# Reading a minibinder interface, one variant at a time

The target is a WbqC-like protein from Actinomycetes, possibly a single domain of it.

Target sequence: MPRTDPSSTTASPAASSTPDLPEPGGLCAIHQPNFLPRLTTLAKLFAADYWIVLDDVQFTRRDYQHRARLANLNDPAGQQWLTIPTRLPSGRPTPIRDAVIDDPHLARRRTAGMLRQRYGASPHWPALAETLDPVLDAFDTGETATVAETSTRVLLDLLGWKGQVLTSSRLPARRGRSVRLADLSAATGARAYLCGTGGMTYLDPAPFKVQNIAVASFRPPTTGIWSSGRRLSALWALATLGPDAVTARLQALAAHRGRLQIAAAPSSWGTYHRTWPWQDSREAGMCHRAPVTLRHG

Starting binder: MTEEEREELEEKVFDLHEEIAEILIDNDDLPVDEEDDFTQYFALSVQGMSIEELEEALEQLKEFKKDIEKRI

The two are predicted to dock like this:
Amino acid sequence: MPRTDPSSTTASPAASSTPDLPEPGGLCAIHQPNFLPRLTTLAKLFAADYWIVLDDVQFTRRDYQHRARLANLNDPAGQQWLTIPTRLPSGRPTPIRDAVIDDPHLARRRTAGMLRQRYGASPHWPALAETLDPVLDAFDTGETATVAETSTRVLLDLLGWKGQVLTSSRLPARRGRSVRLADLSAATGARAYLCGTGGMTYLDPAPFKVQNIAVASFRPPTTGIWSSGRRLSALWALATLGPDAVTARLQALAAHRGRLQIAAAPSSWGTYHRTWPWQDSREAGMCHRAPVTLRHG
Amino acid sequence: MTEEEREELEEKVFDLHEEIAEILIDNDDLPVDEEDDFTQYFALSVQGMSIEELEEALEQLKEFKKDIEKRI
């Protein structure tokens, strides 16, 4: 590799570092690119100063890179999936960044039509339609991840988010689950990693502590628009309440981020996690660290 | 230890993980708004695994699936 300069073994300019970071001490969120993301996903990203797009993990059809739930303006229970038909060139191991749109022209037309059908009667639709034009244009790339990332960026911009976006595949990080998330967070200069409620079940705080990075837990409300907002694309809330009202709610939630590190109550999912062998990579070979080996011997 | 052998094993592992996710969601054991964390953290774990670790994971996923299928 021609990047080996004997005068500098430190991160050369060609390393995947990002030199123009926002002010130090901010919050970092790490999240897959979601297509027209749910309100709860946007609220988490809105609370962060950095969003690292996690584009280099496996694409899974149960995730939200290629699909979003739409609903009727007057009835959030009248739901319909909007799906970008997506091919996986390497099969199951295909990373998110490599997923390909199956017929970009048709997918674009169907997406535009369904959004207009569901939200076109909203008084907020003209502004939303203009906001979404770059998302529709992104279909020309043929890249599902690019459409998803663009959709999230334009919605964050509409809500007044001023943070910085980075891409995980371009940043230096060790292998592992929590080790990698800590390394990615450190690459932004952030002093805290913003972790979703579900992520707290799996997270090992030790790699973050070693790097002087706090872990802040994000818990969205569960009532009102948030009951629908945990399932539906944020477009429903935007079309129903308008951008100003949605922005005010995200701002209020972000102002409480310091109170989000509450110890999680045990759950049935937590019980499953204790038998789950997926520790950080250094602990993967200790998948029976529980006293299975000693108790069977 | 070929790249092709690893990819085939990863395919089996991710297929099984998706089956498990479906069961957990259908049983209300995994909240729908936490599904993306479930997939994110698993995918990160797989990236760090050796072929031997993937083989162990596959067997543990099979055992785990049997266990959750017996739950009420």
């Amino acid at each position: 590799m021609p990047r080996t300069d004997p005068s500098s073994t430190t991160a050369s300019p060609a390393a995947s570092s990002t030199p123009d970071l926002p002010e130090p001490g901010g919050l970092c969120a790490i999240h897959q690119p979601n297509f027209l993301p749910r309100l709860t996903t946007l609220a988490k990203l809105f609370a962060a100063d950095y969003w690292i797009v996690l584009d280099d993990v496996q694409f899974t059809r149960r995730d939200y890179q290629h699909r979003a739930r739409l609903a009727n303006l007057n009835d959030p229970a009248g739901q319909q999936w909007l799906t970008i038909p997506t091919r996986l060139p390497s099969g199951r191991p295909t990373p998110i960044r490599d997923a390909v749109i199956d017929d970009p022209h048709l997918a674009r037309r169907r997406t535009a039509g369904m959004l207009r059908q569901r939200y076109g009667a909203s008084p907020h639709w003209p502004a939303l339609a203009e906001t979404l034009d770059p998302v529709l244009d992104a279909f020309d790339t043929g890249e599902t991840a690019t459409v998803a990332e663009t959709s999230t960026r334009v919605l964050l911009d509409l809500l007044g988010w001023k943070g910085q976006v980075l891409t995980s595949s371009r940043l230096p990080a060790r292998r592992g689950r929590s080790v990698r998330l800590a390394d990615l967070s450190a690459a932004t200069g952030a002093r805290a990693y913003l972790c979703g409620t579900g992520g707290m079940t799996y997270l090992d705080p030790a790699p973050f502590k070693v790097q002087n990075i706090a872990v802040a837990s994000f818990r969205p409300p569960t009532t009102g628009i948030w009951s629908s907002g945990r399932r539906l694309s944020a477009l429903w809330a935007l079309a129903t309440l308008g951008p100003d009202a949605v922005t005010a709610r995200l701002q209020a939630l972000a102002a409480h981020r310091g109170r989000l590190q509450i110890a999680a109550a045990p759950s049935s999912w937590g019980t499953y996690h204790r038998t789950w062998p997926w520790q950080d990579s250094r602990e993967a070979g200790m998948c029976h660290r529980a006293p299975v080996t000693l108790r069977h011997g | 230890m070929t790249e092709e052998e690893r990819e085939e094993l990863e395919e089996k592992v991710f297929d099984l993980h998706e089956e498990i996710a479906e069961i957990l969601i259908d049983n209300d054991d995994l909240p729908v708004d936490e599904e993306d964390d479930f997939t994110q953290y698993f995918a990160l774990s797989v990236q760090g695994m050796s072929i031997e670790e993937l083989e162990e994971a596959l067997e543990q996923l099979k055992e785990f699936k049997k266990d959750i299928e017996k739950r009420i």

All structures here are computed models, and every statement about binding is a prediction drawn from them rather than a measurement.

## 1. p.Gln60Asp

The starting binder is our first template. Its Gln60, in helix 3, rests against the target's Pro277. Carrying p.Gln60Asp, the binder is predicted to attach about as firmly as before. The shorter aspartate only grazes target Pro277 and Arg289, suggesting that the glutamine's contact contributes little. The template stays.

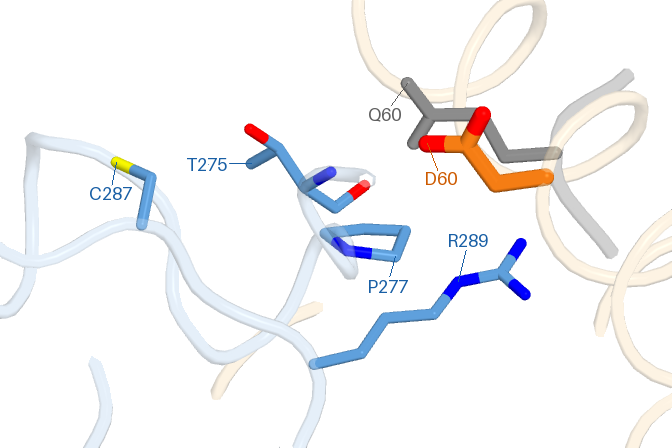
The p.Gln60Asp site with target Pro277 and Arg289, showing the old side chain in gray, the new in orange and target residues in blue. Dashes in these pictures mark polar contacts in a single prediction; the text counts only contacts that most of the models share.

## 2. p.Phe42Met and p.Ala57Asp

Binder Phe42, in helix 2, lies against target Trp276 and Trp278, and Ala57, in helix 3, also touches Trp278. The prediction places this pair below the template. The binder shifts, Met42 just brushes target Arg177, and Asp57 forms a salt bridge with that arginine. The bridge may not repay the lost tryptophan packing, though neither change is tested alone.

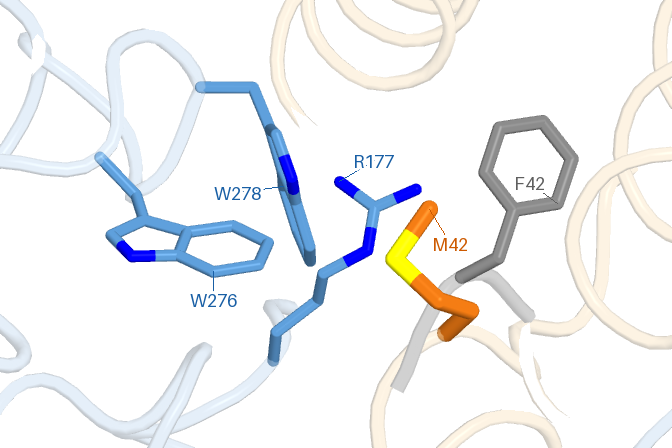
The p.Phe42Met site with target Arg177, Trp276 and Trp278.

## 3. p.Glu34Gln and p.Asp37Gln

Both positions are in binder helix 2. Glu34 touches target Gly198, while Asp37 hydrogen-bonds to the backbone of Gly198 and Gly199. For this variant, predicted binding strength shrinks sharply, and the model finds no reliable placement. Backbone NH groups suit a carboxylate, so losing Asp37 could matter, but this pair cannot apportion the blame.

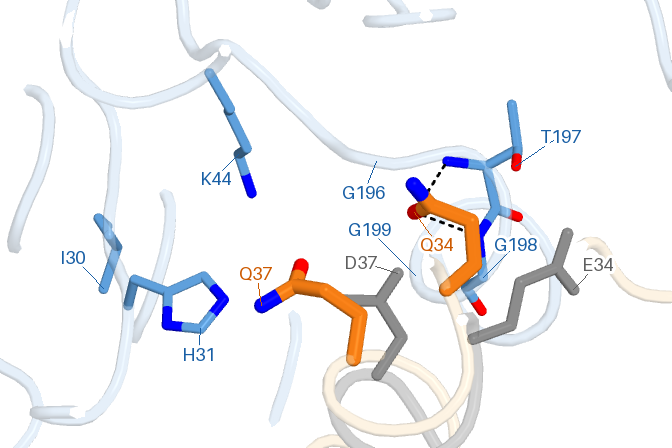
The p.Glu34Gln and p.Asp37Gln sites with target Lys44 and Gly196 through Gly199.

## 4. p.Ser45Asp

Ser45, in the binder loop after helix 2, hydrogen-bonds to target Arg177. The computed binding verdict on p.Ser45Asp: improved. The binder repositions, Asp45 forms a salt bridge with target Arg175, and binder Glu22 reaches target Arg62. A negative charge plausibly suits this arginine-rich patch better than a neutral hydroxyl. This variant becomes the template.

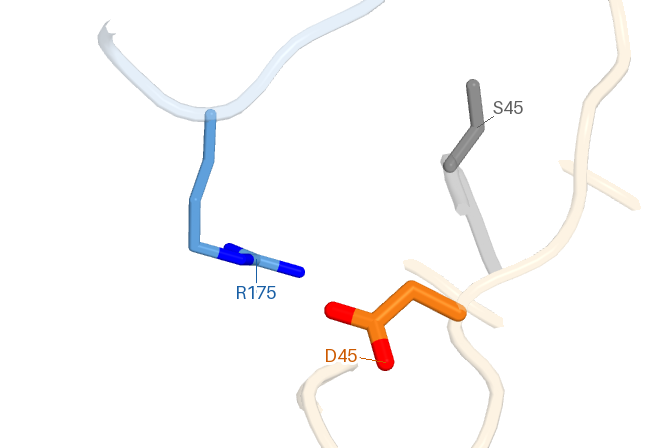
The p.Ser45Asp site with target Arg175, the old binder overlaid on the new pose.

## 5. p.Lys70Arg

Lys70, near the end of binder helix 3, has no lasting contact with the target. With p.Lys70Arg, the binder is expected to attach less firmly. The pose moves, yet arginine makes no lasting contact either, so the contacts leave this loss unexplained.

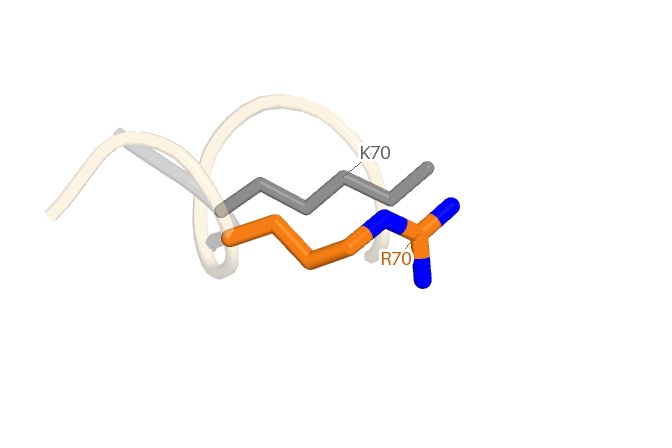
The p.Lys70Arg site, the old binder overlaid on the new pose, with no target residue near enough to draw.

## 6. p.Phe38Leu and p.Ala43Arg

Binder Phe38, in helix 2, grazes target Tyr202, and Ala43, in the following loop, sits against target Val57. The prediction puts the pair far below the template, with no trustworthy pose. Arginine may be too bulky and polar beside the valine, but removing the aromatic ring could also contribute.

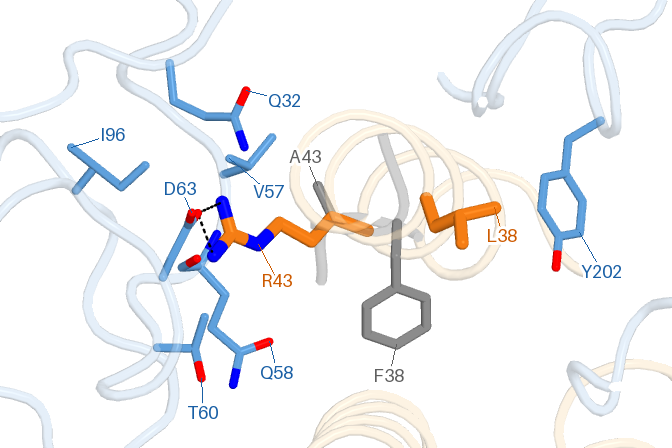
The p.Phe38Leu and p.Ala43Arg sites with target Val57, Gln58 and Tyr202.

## 7. p.Phe14Val

Phe14, in binder helix 1, nestles against target Gln58, Arg92 and Pro93. For p.Phe14Val, the predicted strength of binding falls steeply, and no dependable complex emerges. A broad ring can cover proline and the flat parts of polar side chains, which the small, branched valine probably cannot reach.

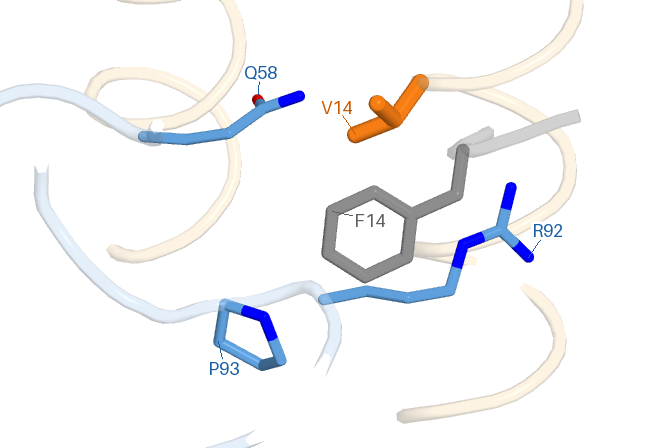
The p.Phe14Val site with target Gln58, Arg92 and Pro93, the variant overlaid on the earlier pose.

## 8. p.Glu18Asn and p.Asp33Glu

Binder Glu18, in helix 1, touches target Arg62 and forms a salt bridge with Arg92. Asp33, in the loop before helix 2, has no steady partner. The predicted verdict on binding: worsened. In a shifted pose, Asn18 keeps the Arg62 contact but loses the bridge, while Glu33 gains one with target Arg230. The exchange seems unequal, although the two effects cannot be separated.

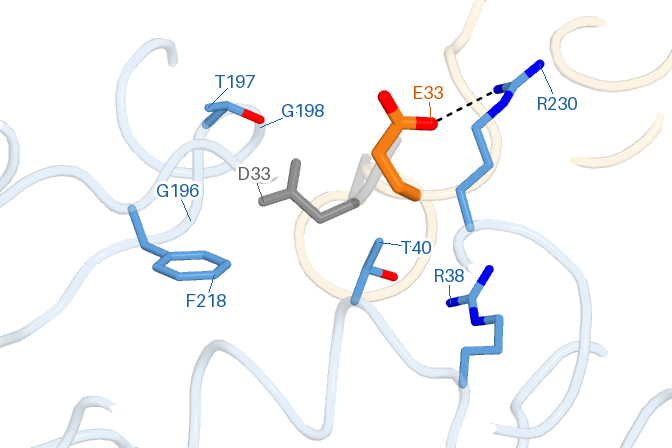
The p.Asp33Glu site with target Arg38, Thr197 and Arg230.

## 9. p.Glu22Leu and p.Glu34Asp

Glu22, in binder helix 1, forms a salt bridge with target Arg62, and binder Glu34 touches target Gly198. Carrying both changes, the binder is predicted to hold much less firmly. It moves, Leu22 settles against target Arg230 and Arg231, and Asp34 loses steady contact. Binder Gln40 also gives up its hydrogen bond to the target's Ile30 backbone. Either the missing charge or the shorter reach could be responsible.

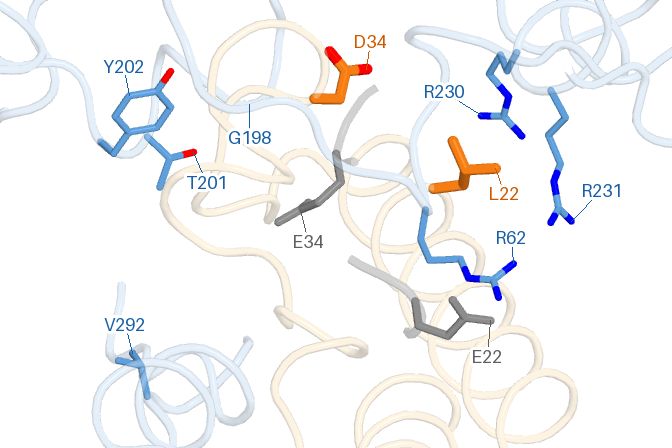
The p.Glu22Leu and p.Glu34Asp sites with target Arg62, Gly198, Arg230 and Arg231.

## 10. p.Asp37Asn and p.Glu63Gln

Binder Asp37 lies against target Gly196, Gly198 and Gly199, hydrogen-bonding to the backbone of the last two. Glu63, in helix 3, has no persistent contact. The computation ranks this variant well beneath the template and cannot place it confidently. Asparagine keeps aspartate's size but lacks its charge, making position 37 the likelier cause, though this is not isolated.

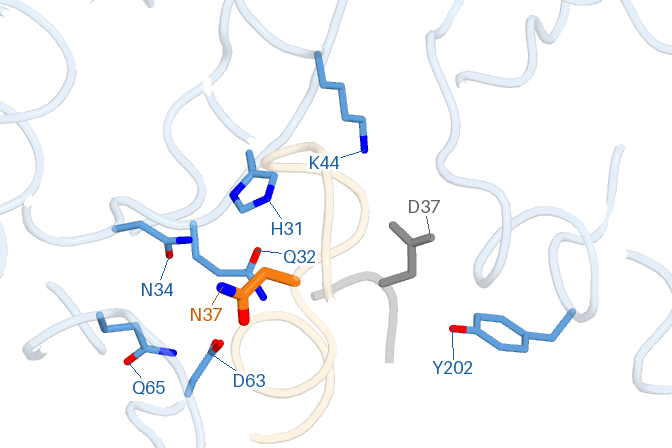
The p.Asp37Asn site with target His31, Lys44 and Tyr202, the variant overlaid on the earlier pose.

## 11. p.Tyr41Lys

Tyr41, in binder helix 2, fits among target Arg177, Ser178, Tyr202 and Leu203, and hydrogen-bonds to the Tyr202 backbone. With lysine there, predicted binding weakens greatly, and the pose becomes uncertain. Lysine likely fills this partly hydrophobic site poorly while bringing a positive charge near Arg177.

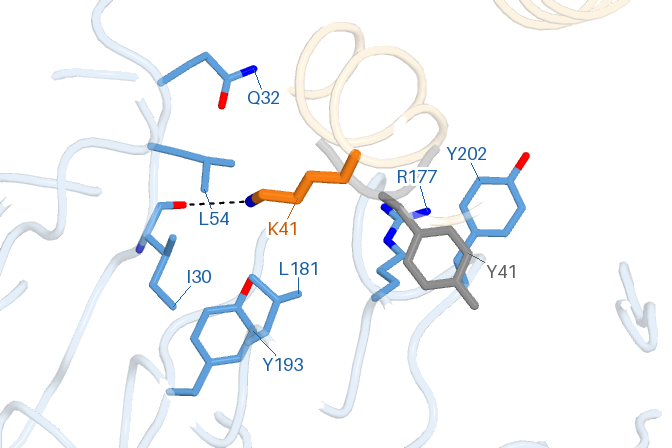
The p.Tyr41Lys site with target Arg177, Leu181, Tyr193 and Tyr202.

## 12. p.Glu22Leu

Binder Glu22, which leans on target Arg62 and pairs with its charge, now changes alone. The computed verdict: binding is much worsened. Leucine still touches Arg62 but cannot form the salt bridge, and in the shifted pose binder Asp37 loses its hydrogen bond to target Gly198. Packing apparently cannot replace charge here, and this change could suffice to explain variant 9.

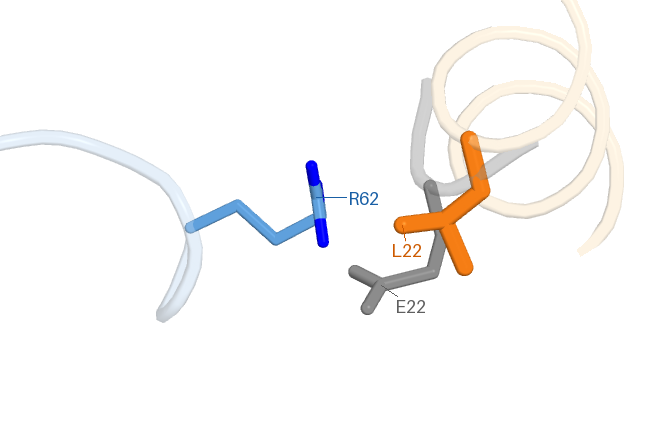
The p.Glu22Leu site with target Arg62, the old binder overlaid on the new pose.

## 13. p.Phe14Tyr

We return to binder Phe14, set against target Gln58, Arg92 and Pro93. Carrying p.Phe14Tyr, the binder is expected to attach with roughly equal firmness. The pose adjusts, but tyrosine keeps the same partners. Set beside the valine result, this suggests that the ring matters and the hydroxyl adds little. The template stays.

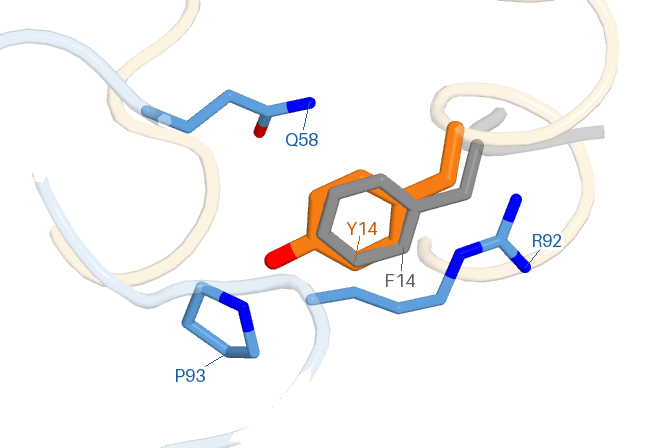
The p.Phe14Tyr site with target Gln58, Arg92 and Pro93.

## 14. p.Glu34Lys and p.Phe42Asp

In the template, binder Glu34 touches target Gly198, and Phe42 lies along target Arg177. The prediction sets this pair far below the template. Lys34 finds no steady partner, and Asp42 only skims target Gly176 and Arg177. As the binder shifts, its Asp36 loses a salt bridge to target Arg38. Either charge reversal or ring removal might be the cause, and evidently an acid near an arginine need not form a bridge.

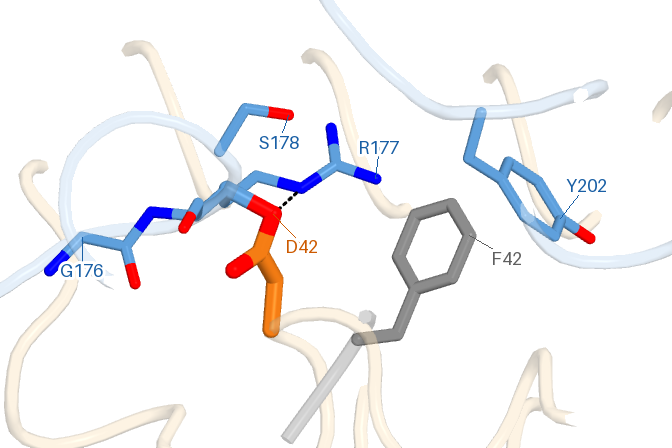
The p.Phe42Asp site with target Gly176, Arg177, Ser178 and Tyr202.

## 15. p.Glu34Gln

Binder Glu34, resting on target Gly198, now changes alone to its neutral amide. Predicted binding strength drops sharply, with no reliable pose, so this change could account for variant 3 by itself. The modest glycine contact does not explain so large an effect. Charge may matter, and perhaps length too, although aspartate appears here only alongside another damaging change.

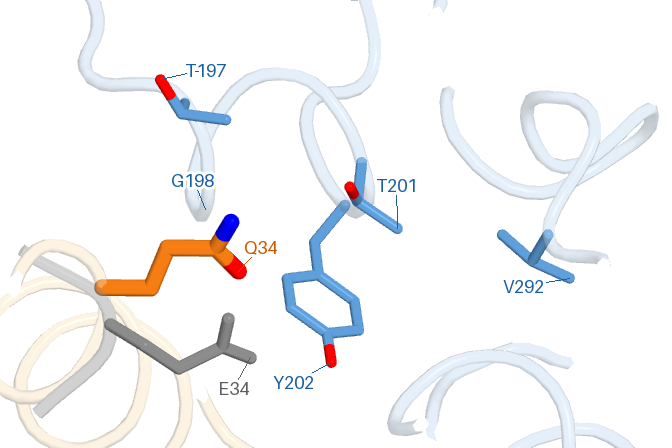
The p.Glu34Gln site with target Thr197, Gly198 and Tyr202.

## 16. p.Val32Ile and p.Gln47Asn

Val32, in the binder loop before helix 2, contacts target Thr40, Pro220 and Arg230. Gln47, in the loop after that helix, touches target Pro93. The computed binding verdict: greatly improved. Ile32 sits against Thr40 and Arg230, its backbone hydrogen-bonding to target Arg38, while Asn47 only brushes Pro93.

In the new pose, binder Asp28 gains a salt bridge to target Arg230, and binder Pro31 and Asp33 meet target Thr197. The larger isoleucine may seat this loop better, but neither change can be credited alone. Both are kept.

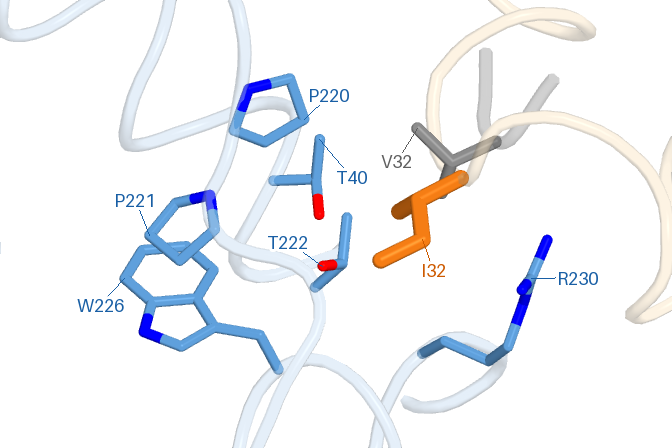
The p.Val32Ile site with target Thr40, Pro220 and Arg230.

## What the target asks of a binder

Variant 16 is the best design, carrying p.Val32Ile, p.Ser45Asp and p.Gln47Asn. It is predicted to bind far better than the start, with a confidently modelled interface.

Final binder: MTEEEREELEEKVFDLHEEIAEILIDNDDLPIDEEDDFTQYFALDVNGMSIEELEEALEQLKEFKKDIEKRI

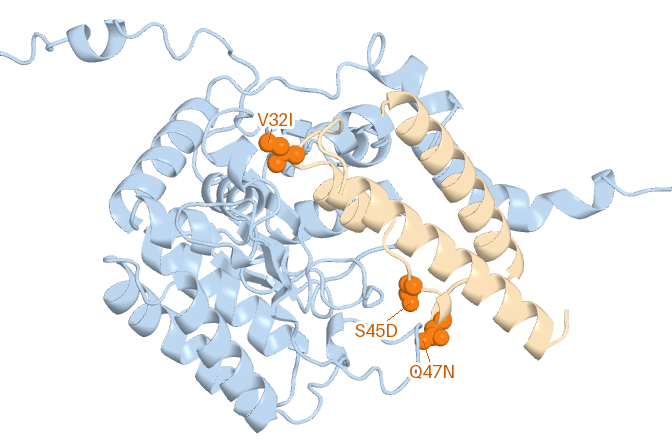
The final complex, with the target pale blue, the binder pale orange and side chains that differ from the start as orange spheres.

The predictions favor well-placed acids facing this arginine-rich surface: binder Glu22 at target Arg62, Asp45 at Arg175 and, less certainly, Glu18 at Arg92. In helix 2 they favor keeping Glu34 beside target Gly198, and probably Asp37 against the same glycine-rich stretch. Binder Asp36 and Gln40 add polar contacts with target Arg38 and Ile30 respectively, but are never varied.

They also favor aromatic rings: phenylalanine or tyrosine at binder position 14, over target Pro93, and tyrosine at 41, between target Arg177 and Tyr202. Keeping Phe38, Phe42 and a small residue at 43 is supported only by paired changes, as is the choice of Ile32 with Asn47.

The predictions argue against removing the charge at binder positions 22 or 34, shrinking the ring at 14, or putting lysine at 41. Position 60 tolerates aspartate, but the result at 70 warns that even a conservative change away from the interface can carry a predicted cost.